The target is an Rrf2 family transcriptional regulator from a Phycisphaerales bacterium.

Target sequence: MLSQTTEYALRAMACLAQSPDALTPTPELAKKTDVPPNYLAKVLQQLSAADLITGRRGVGGGYRLSRTPAEIRFADVINAVSPIRRFDTPPSAEGVDSQSLGALYTRLDDAAKSVVDVCSKATLADVVSTVRGSAPMGNHQATTNNGRPDGWGSAANIGA

Starting minibinder: EDIREIFKRVMKVMSEGNSERFREYYDLLKEFLDSVEENGYKLDEDVLENLEEIAAILKMLIQ

Computed backbone of the complex, before any changes:
């Protein structure tokens, strides 16, 4: 299920963010995240393909973040494994009035926008800060200068 | 600290100020998706997958 993949990806990234300078072996990561090993392998392949994590083979190997936690938004993780798109046009359904579907889809698009906005503002640094109970928002601004898509409406997703 | 508990706390912080709105969005989306399944409405597969993903994230935000 696509929804489980996204949650598992976020758990894995949150776990790696706790020790960003250390490699975490895959079995340890599976245990810490409570992610089924088969799912975790798939998730790690997707995250690696998006250049969010770096792996090392062999004894003493594992994964770590490719960037600092502050440079990785929740939106980046979601786009790597299951992109969210805004709605361009209402879908059609047989036997249903198109005006009624249009009104429904406007509300569903508002929901999608709200989710995208939230995920584009939160970073993995917020995960680290939440462990200590302080959660400044400052590092989000520093990372928006570099590849600063506003999350979902640019090159970071397919809903351009 | 358990990563699942940390993750839950982060999701709660992300939803703060919008918690009731996210619940309303989730309920709306869940009712629509249930209706699609029950009545056999034909949606584009991409649209269905997108709606299911939004619902899953909303569910995480409101827990």
């Amino acid at each position: 299920m696509l929804s489980q993949t996204t949650e598992y990806a976020l758990r894995a990234m949150a776990c790696l963010a706790q020790s960003p300078d250390a490699l975490t072996p895959t079995p340890e990561l599976a245990k810490k995240t409570d992610v089924p090993p088969n799912y975790l392998a798939k998730v790690l392949q997707q995250l690696s393909a998006a250049d969010l994590i770096t792996g090392r083979r062999g004894v003493g190997g594992g994964y770590r973040l490719s960037r600092t936690p502050a440079e990785i938004r929740f939106a980046d993780v979601i786009n790597a494994v299951s992109p969210i798109r805004r709605f361009d046009t209402p879908p059609s359904a047989e036997g249903v009035d198109s005006q009624s579907l249009g009104a429904l889809y406007t509300r569903l698009d508002d929901a999608a926008k709200s989710v995208v906005d939230v995920c584009s503002k939160a970073t993995l640094a917020d995960v680290v800060s939440t462990v200590r109970g302080s959660a400044p928002m400052g590092n989000h601004q520093a990372t928006t200068n570099n590849g600063r898509p506003d999350g979902w409406g640019s090159a970071a997703n397919i809903g351009a | 600290e358990d990563i699942r508990e940390i993750f839950k706390r982060v999701m709660k912080v992300m939803s703060e100020g919008n918690s009731e709105r996210f619940r309303e969005y989730y309920d709306l989306l869940k009712e629509f998706l249930d209706s699609v399944e029950e009545n056999g409405y034909k949606l584009d597969e991409d649209v269905l997958e997108n709606l299911e993903e939004i619902a899953a994230i909303l569910k995480m935000l409101i827990q």

All structures here are computed, and the binding outcomes are predictions drawn from them, not measurements.

What does Y25F in the binder do to binding?

Result: Predicted binding is reduced. Y25, on the binder's second helix, rests against target D110, A111 and S114. Without its hydroxyl, the binder cannot be placed reliably, which suggests that this partly polar patch prefers a ring with a polar group. The starting design remains the incumbent, the best so far.

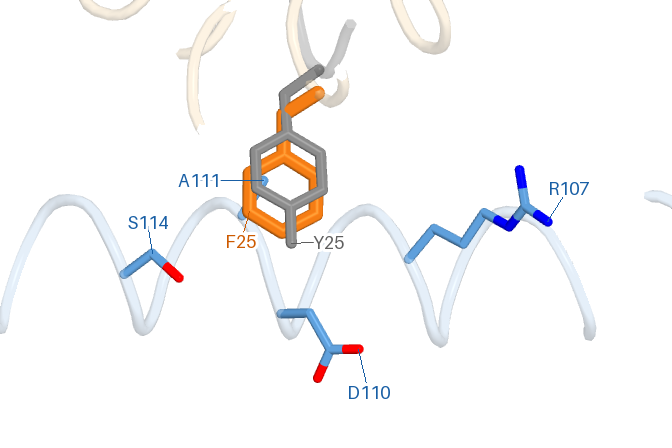
Y25F beside target D110, A111 and S114, with the old side chain gray, the new one orange and target residues blue. Here and below, any dashes link polar atoms that lie close in one sampled model; the text follows the consensus of the predictions, so the two can differ.

Would you expect F32M+D46A to help the binder engage the target?

Result: No, it is expected to hinder engagement. Binder F32 covers the target's hydrophobic L104 and L108, while D46 has a backbone hydrogen bond with target R85. The variant has no dependable pose, so neither change can be singled out, and both are dropped.

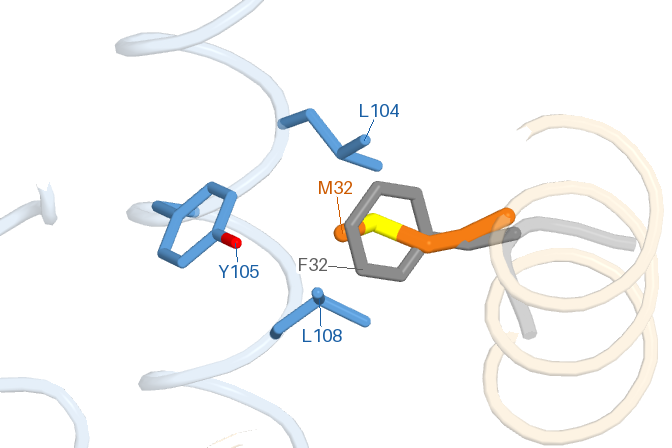
F32M beside target L104, Y105 and L108.

Does the M14K design gain or lose affinity?

Result: It gains predicted affinity and becomes the incumbent. On the first helix, M14 touches target F74, V118, C119 and A122. Lysine instead lies along target K121 and A122 and forms a salt bridge with D126, plausibly a better use of this spot where hydrophobic surface meets charge. Elsewhere, binder R4 switches its salt bridge from target D34 to E7.

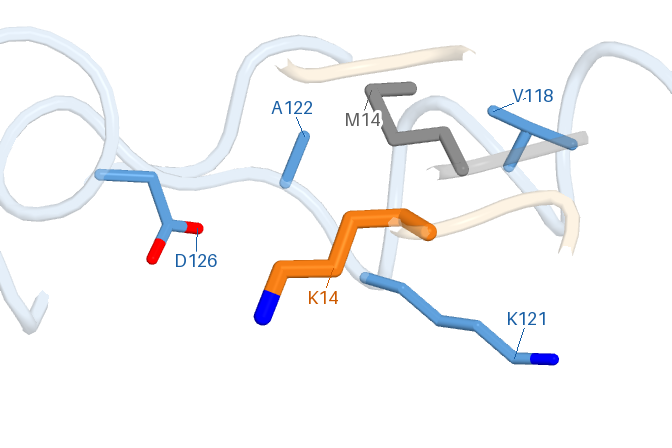
M14K near target K121, A122 and D126, with the old binder laid onto the new pose.

Is binding lost with E1P+Y25H?

Result: No, the prediction is a gain, and both changes carry forward. Proline gives up E1's hydrogen bond to target S134. Histidine keeps target D110 and A111 but leaves S114. Its ring is polar, which fits the earlier reading of position 25, though either change could be responsible for the gain.

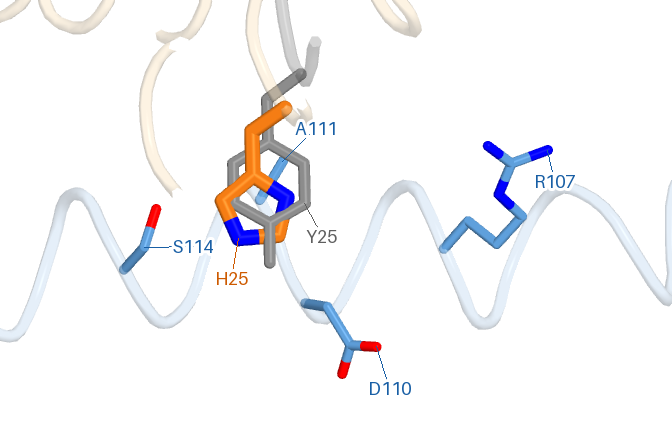
Y25H beside target D110, A111 and S114.

Suppose someone swaps in I57V. Is that an upgrade?

Result: No, more of a wash in predicted binding, so I57 stays. On the third helix, it reaches target L2, V115 and C119. The shorter valine retains only V115, suggesting that the other contacts are dispensable here.

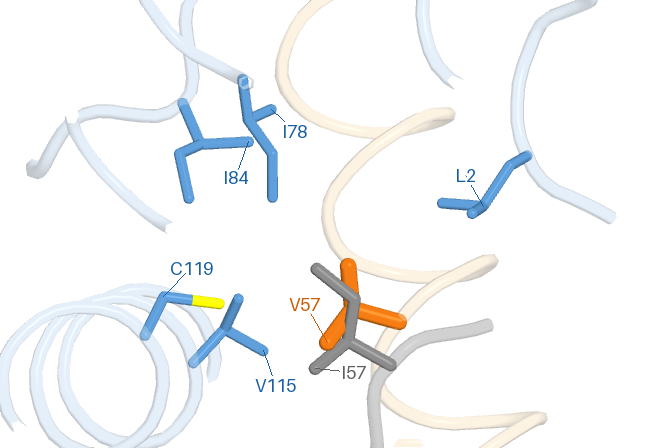
I57V beside target L2, V115 and C119.

What is the consequence of L28A+N50K?

Result: Modelled binding is reduced, and the incumbent stands. Binder L28 spans target L104, R107 and L108, whereas alanine only grazes R107. N50 hydrogen-bonds to the backbone of target R85, whereas lysine loses that bond and sits against P83. Either loss could matter.

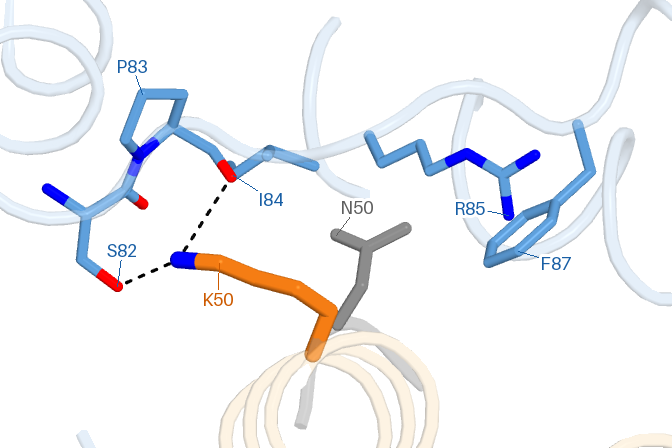
N50K beside target P83, I84 and R85.

Would you expect L28V to help?

Result: No, predicted engagement seems unaffected, and L28 is retained. Valine holds on to target R107 but lets go of L104 and L108. That tolerance casts suspicion on N50K in the previous design, although alanine trims position 28 further than valine does.

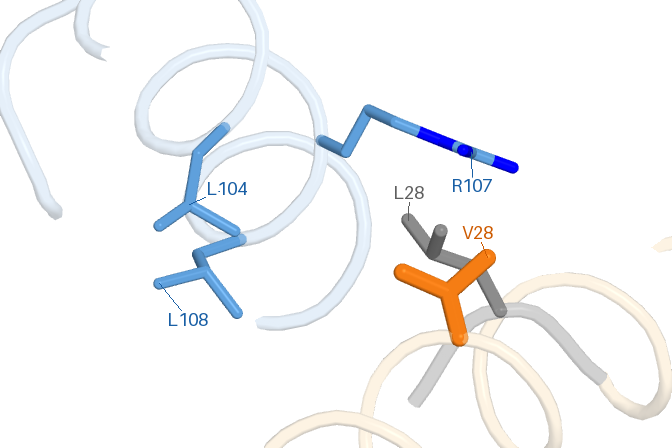
L28V beside target L104, R107 and L108.

Does M60G gain or lose affinity?

Result: It loses predicted affinity and is discarded. M60, near the end of the third helix, leans on target L2, while glycine makes no lasting contact. The cost may come from losing that hydrophobic contact, from glycine's tendency to loosen helices, or both.

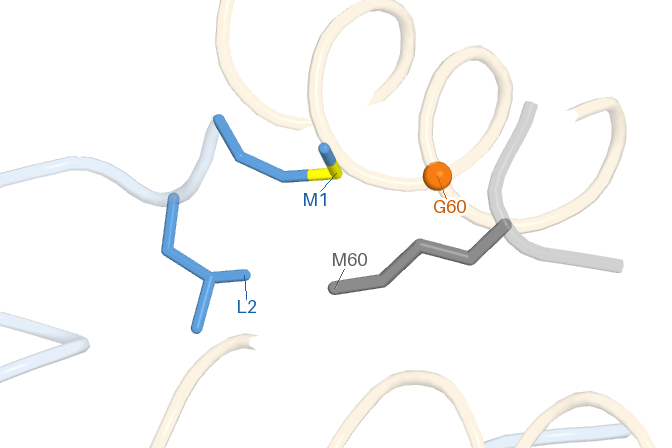
M60G beside target M1 and L2.

Is binding lost with L29V?

Result: No, computed binding improves, making this the incumbent. On the second helix, L29 only brushes target L108, and valine brushes both L108 and A111. Elsewhere, binder R4 gains contact with target E7, while binder S15 loses target V118. These small shifts do not clearly explain the gain.

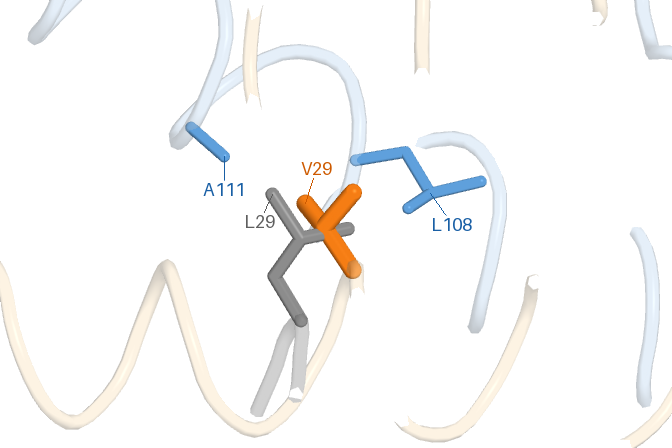
L29V beside target L108 and A111.

Would swapping in R9Q+D46H be an upgrade?

Result: No, the prediction is about level, and neither change is kept. Glutamine loses R9's contact with target T130. Histidine replaces the salt bridge that D46 now makes to target R85 with a glancing touch. Neither interaction appears essential.

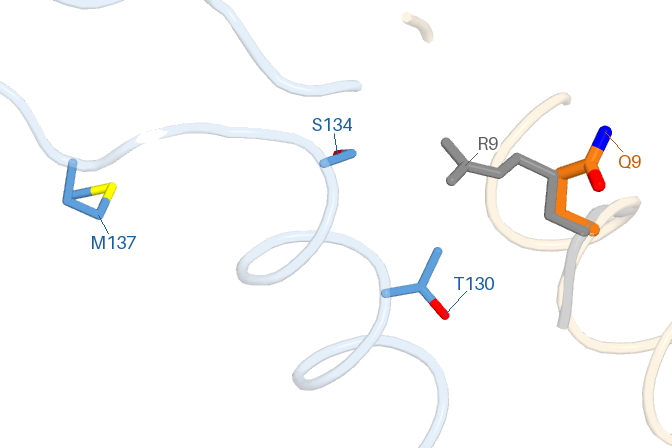
R9Q beside target T130, S134 and M137.

How does V47E affect binding?

Result: Predicted binding is essentially unaltered, so the incumbent stays. V47, early in the third helix, skims target R85, F87 and P91, while glutamate settles against P91. Tolerance of a charge suggests a partly exposed position at the interface's rim.

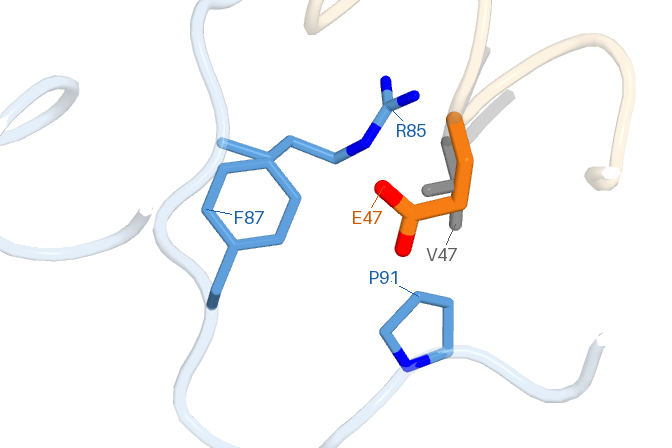
V47E beside target R85, F87 and P91.

Would you expect V47M to help the binder engage?

Result: No, modelled engagement is about the same, and V47 remains. The long, flexible methionine makes fuller contact with target F87 and P91, but covering more of this loop brings no evident benefit.

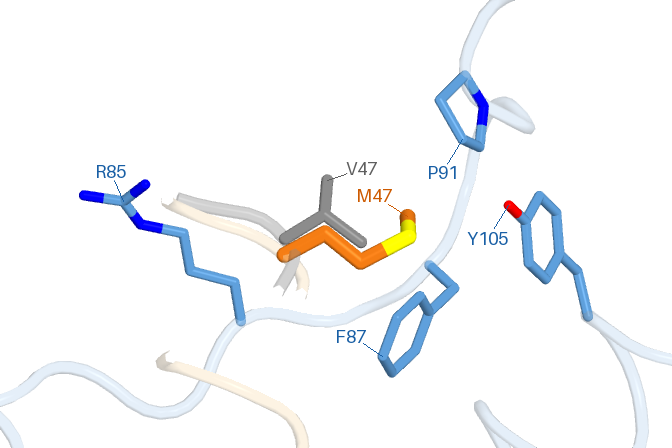
V47M beside target R85, F87 and P91.

Does F7L+E53T gain or lose affinity?

Result: It gains predicted affinity, and the pair joins the incumbent. On the first helix, leucine keeps F7's contacts with target L10, A14 and F74, and trades V127 for R11. On the third, E53 hydrogen-bonds to target S3 and T6, while threonine bonds to S82 and nestles against T6 and I84. Its hydroxyl and methyl may suit that mixed polar and hydrophobic patch, but the two changes' contributions cannot be separated.

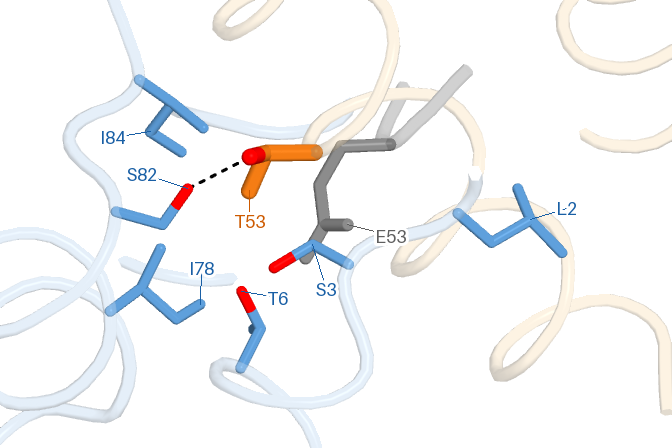
E53T beside target S3, T6, S82 and I84.

Is binding lost with N50W?

Result: Yes, predicted binding declines sharply, so N50 stays. Tryptophan spreads across target I84, R85, F87 and A112 but loses the hydrogen bond to R85's backbone. Binder T53 and I57 also lose touch with target I84, perhaps crowded out by the ring. Both lysine and tryptophan forfeit that hydrogen bond, suggesting that a small, well-placed amide matters more here than added surface.

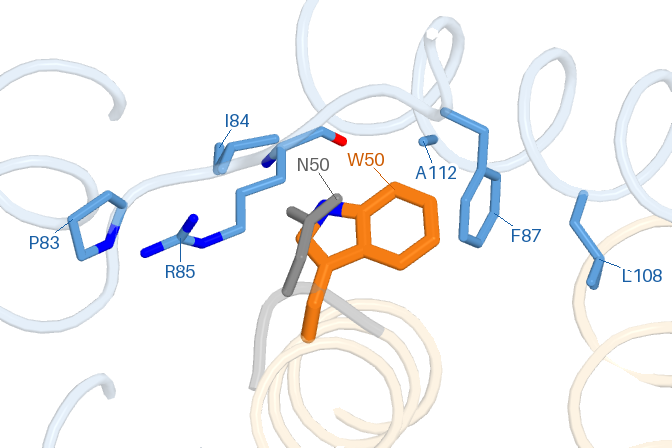
N50W beside target I84, R85, F87 and A112.

Suppose someone swaps in L7Y+L51E. Is that an upgrade?

Result: No, a large predicted downgrade, with no trustworthy pose, and the incumbent holds. Binder L7 sits among target L10, R11, A14 and F74, and binder L51 meets target F87. Burying a hydroxyl or a charge against these largely hydrophobic surfaces is probably costly, though either change could dominate.

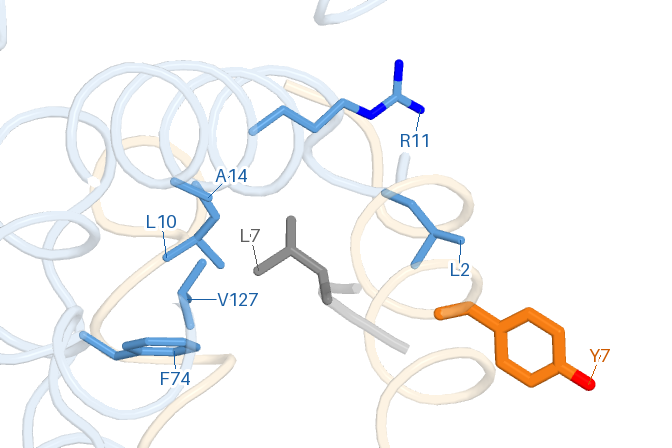
L7Y near target L10, R11, A14 and F74, with the variant laid onto the earlier design's pose.

What does V10I+A56L do to binding?

Result: Predicted binding is about unchanged, and the pair is not adopted. Isoleucine keeps V10's contacts with target F74, D126 and V127 but drops T130. A56 scarcely reaches target L2 and S3, while leucine lies against S3 and T6. The extra bulk seems to fit without helping.

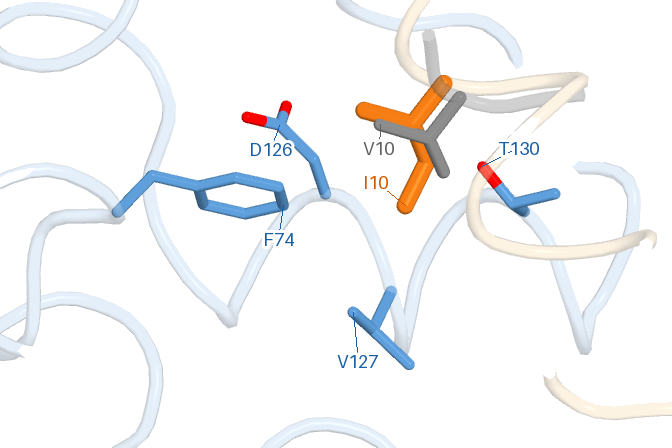
V10I beside target F74, D126, V127 and T130.

The best design overall carries E1P+F7L+M14K+Y25H+L29V+E53T. It is predicted to bind far better than the starting design, with a confidently modelled interface.

Final sequence: PDIREILKRVMKVKSEGNSERFREHYDLVKEFLDSVEENGYKLDEDVLENLETIAAILKMLIQ

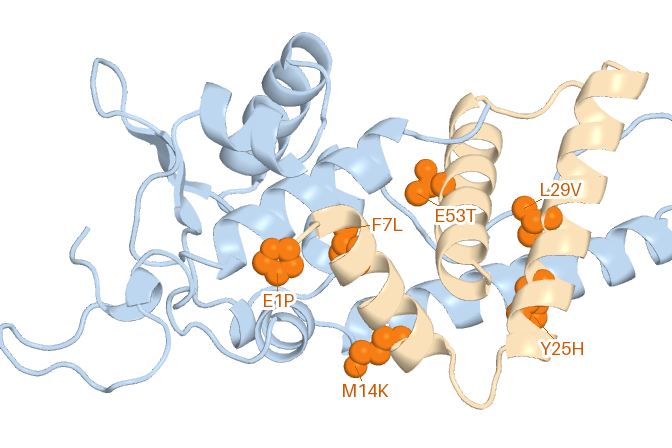
The final complex, with the target pale blue, the binder pale orange and side chains that differ from the start as orange spheres.

The predictions favor a binder with hydrophobic contacts from all three helices. On the first, L7 and V10 meet the target around F74. On the second, F32 covers target L104 and L108. On the third, L51 meets target F87, while I54 and I57 flank target I84.

Around that core, they favor specific polar partners: lysine at binder position 14 for target D126, and asparagine at 50 for the backbone of target R85. A polar ring at 25 and threonine at 53 also appear suitable, although H25 and T53 each arrive with a second change. Valine is preferred to leucine at 29, for no clear structural reason.

The predictions argue against phenylalanine at 25, a bulky replacement for N50 and glycine at 60, as well as the pairs F32M+D46A and L7Y+L51E. Binder positions 10, 47 and 56 accept larger side chains without a predicted gain, so extra contact alone is a poor guide to what this target wants.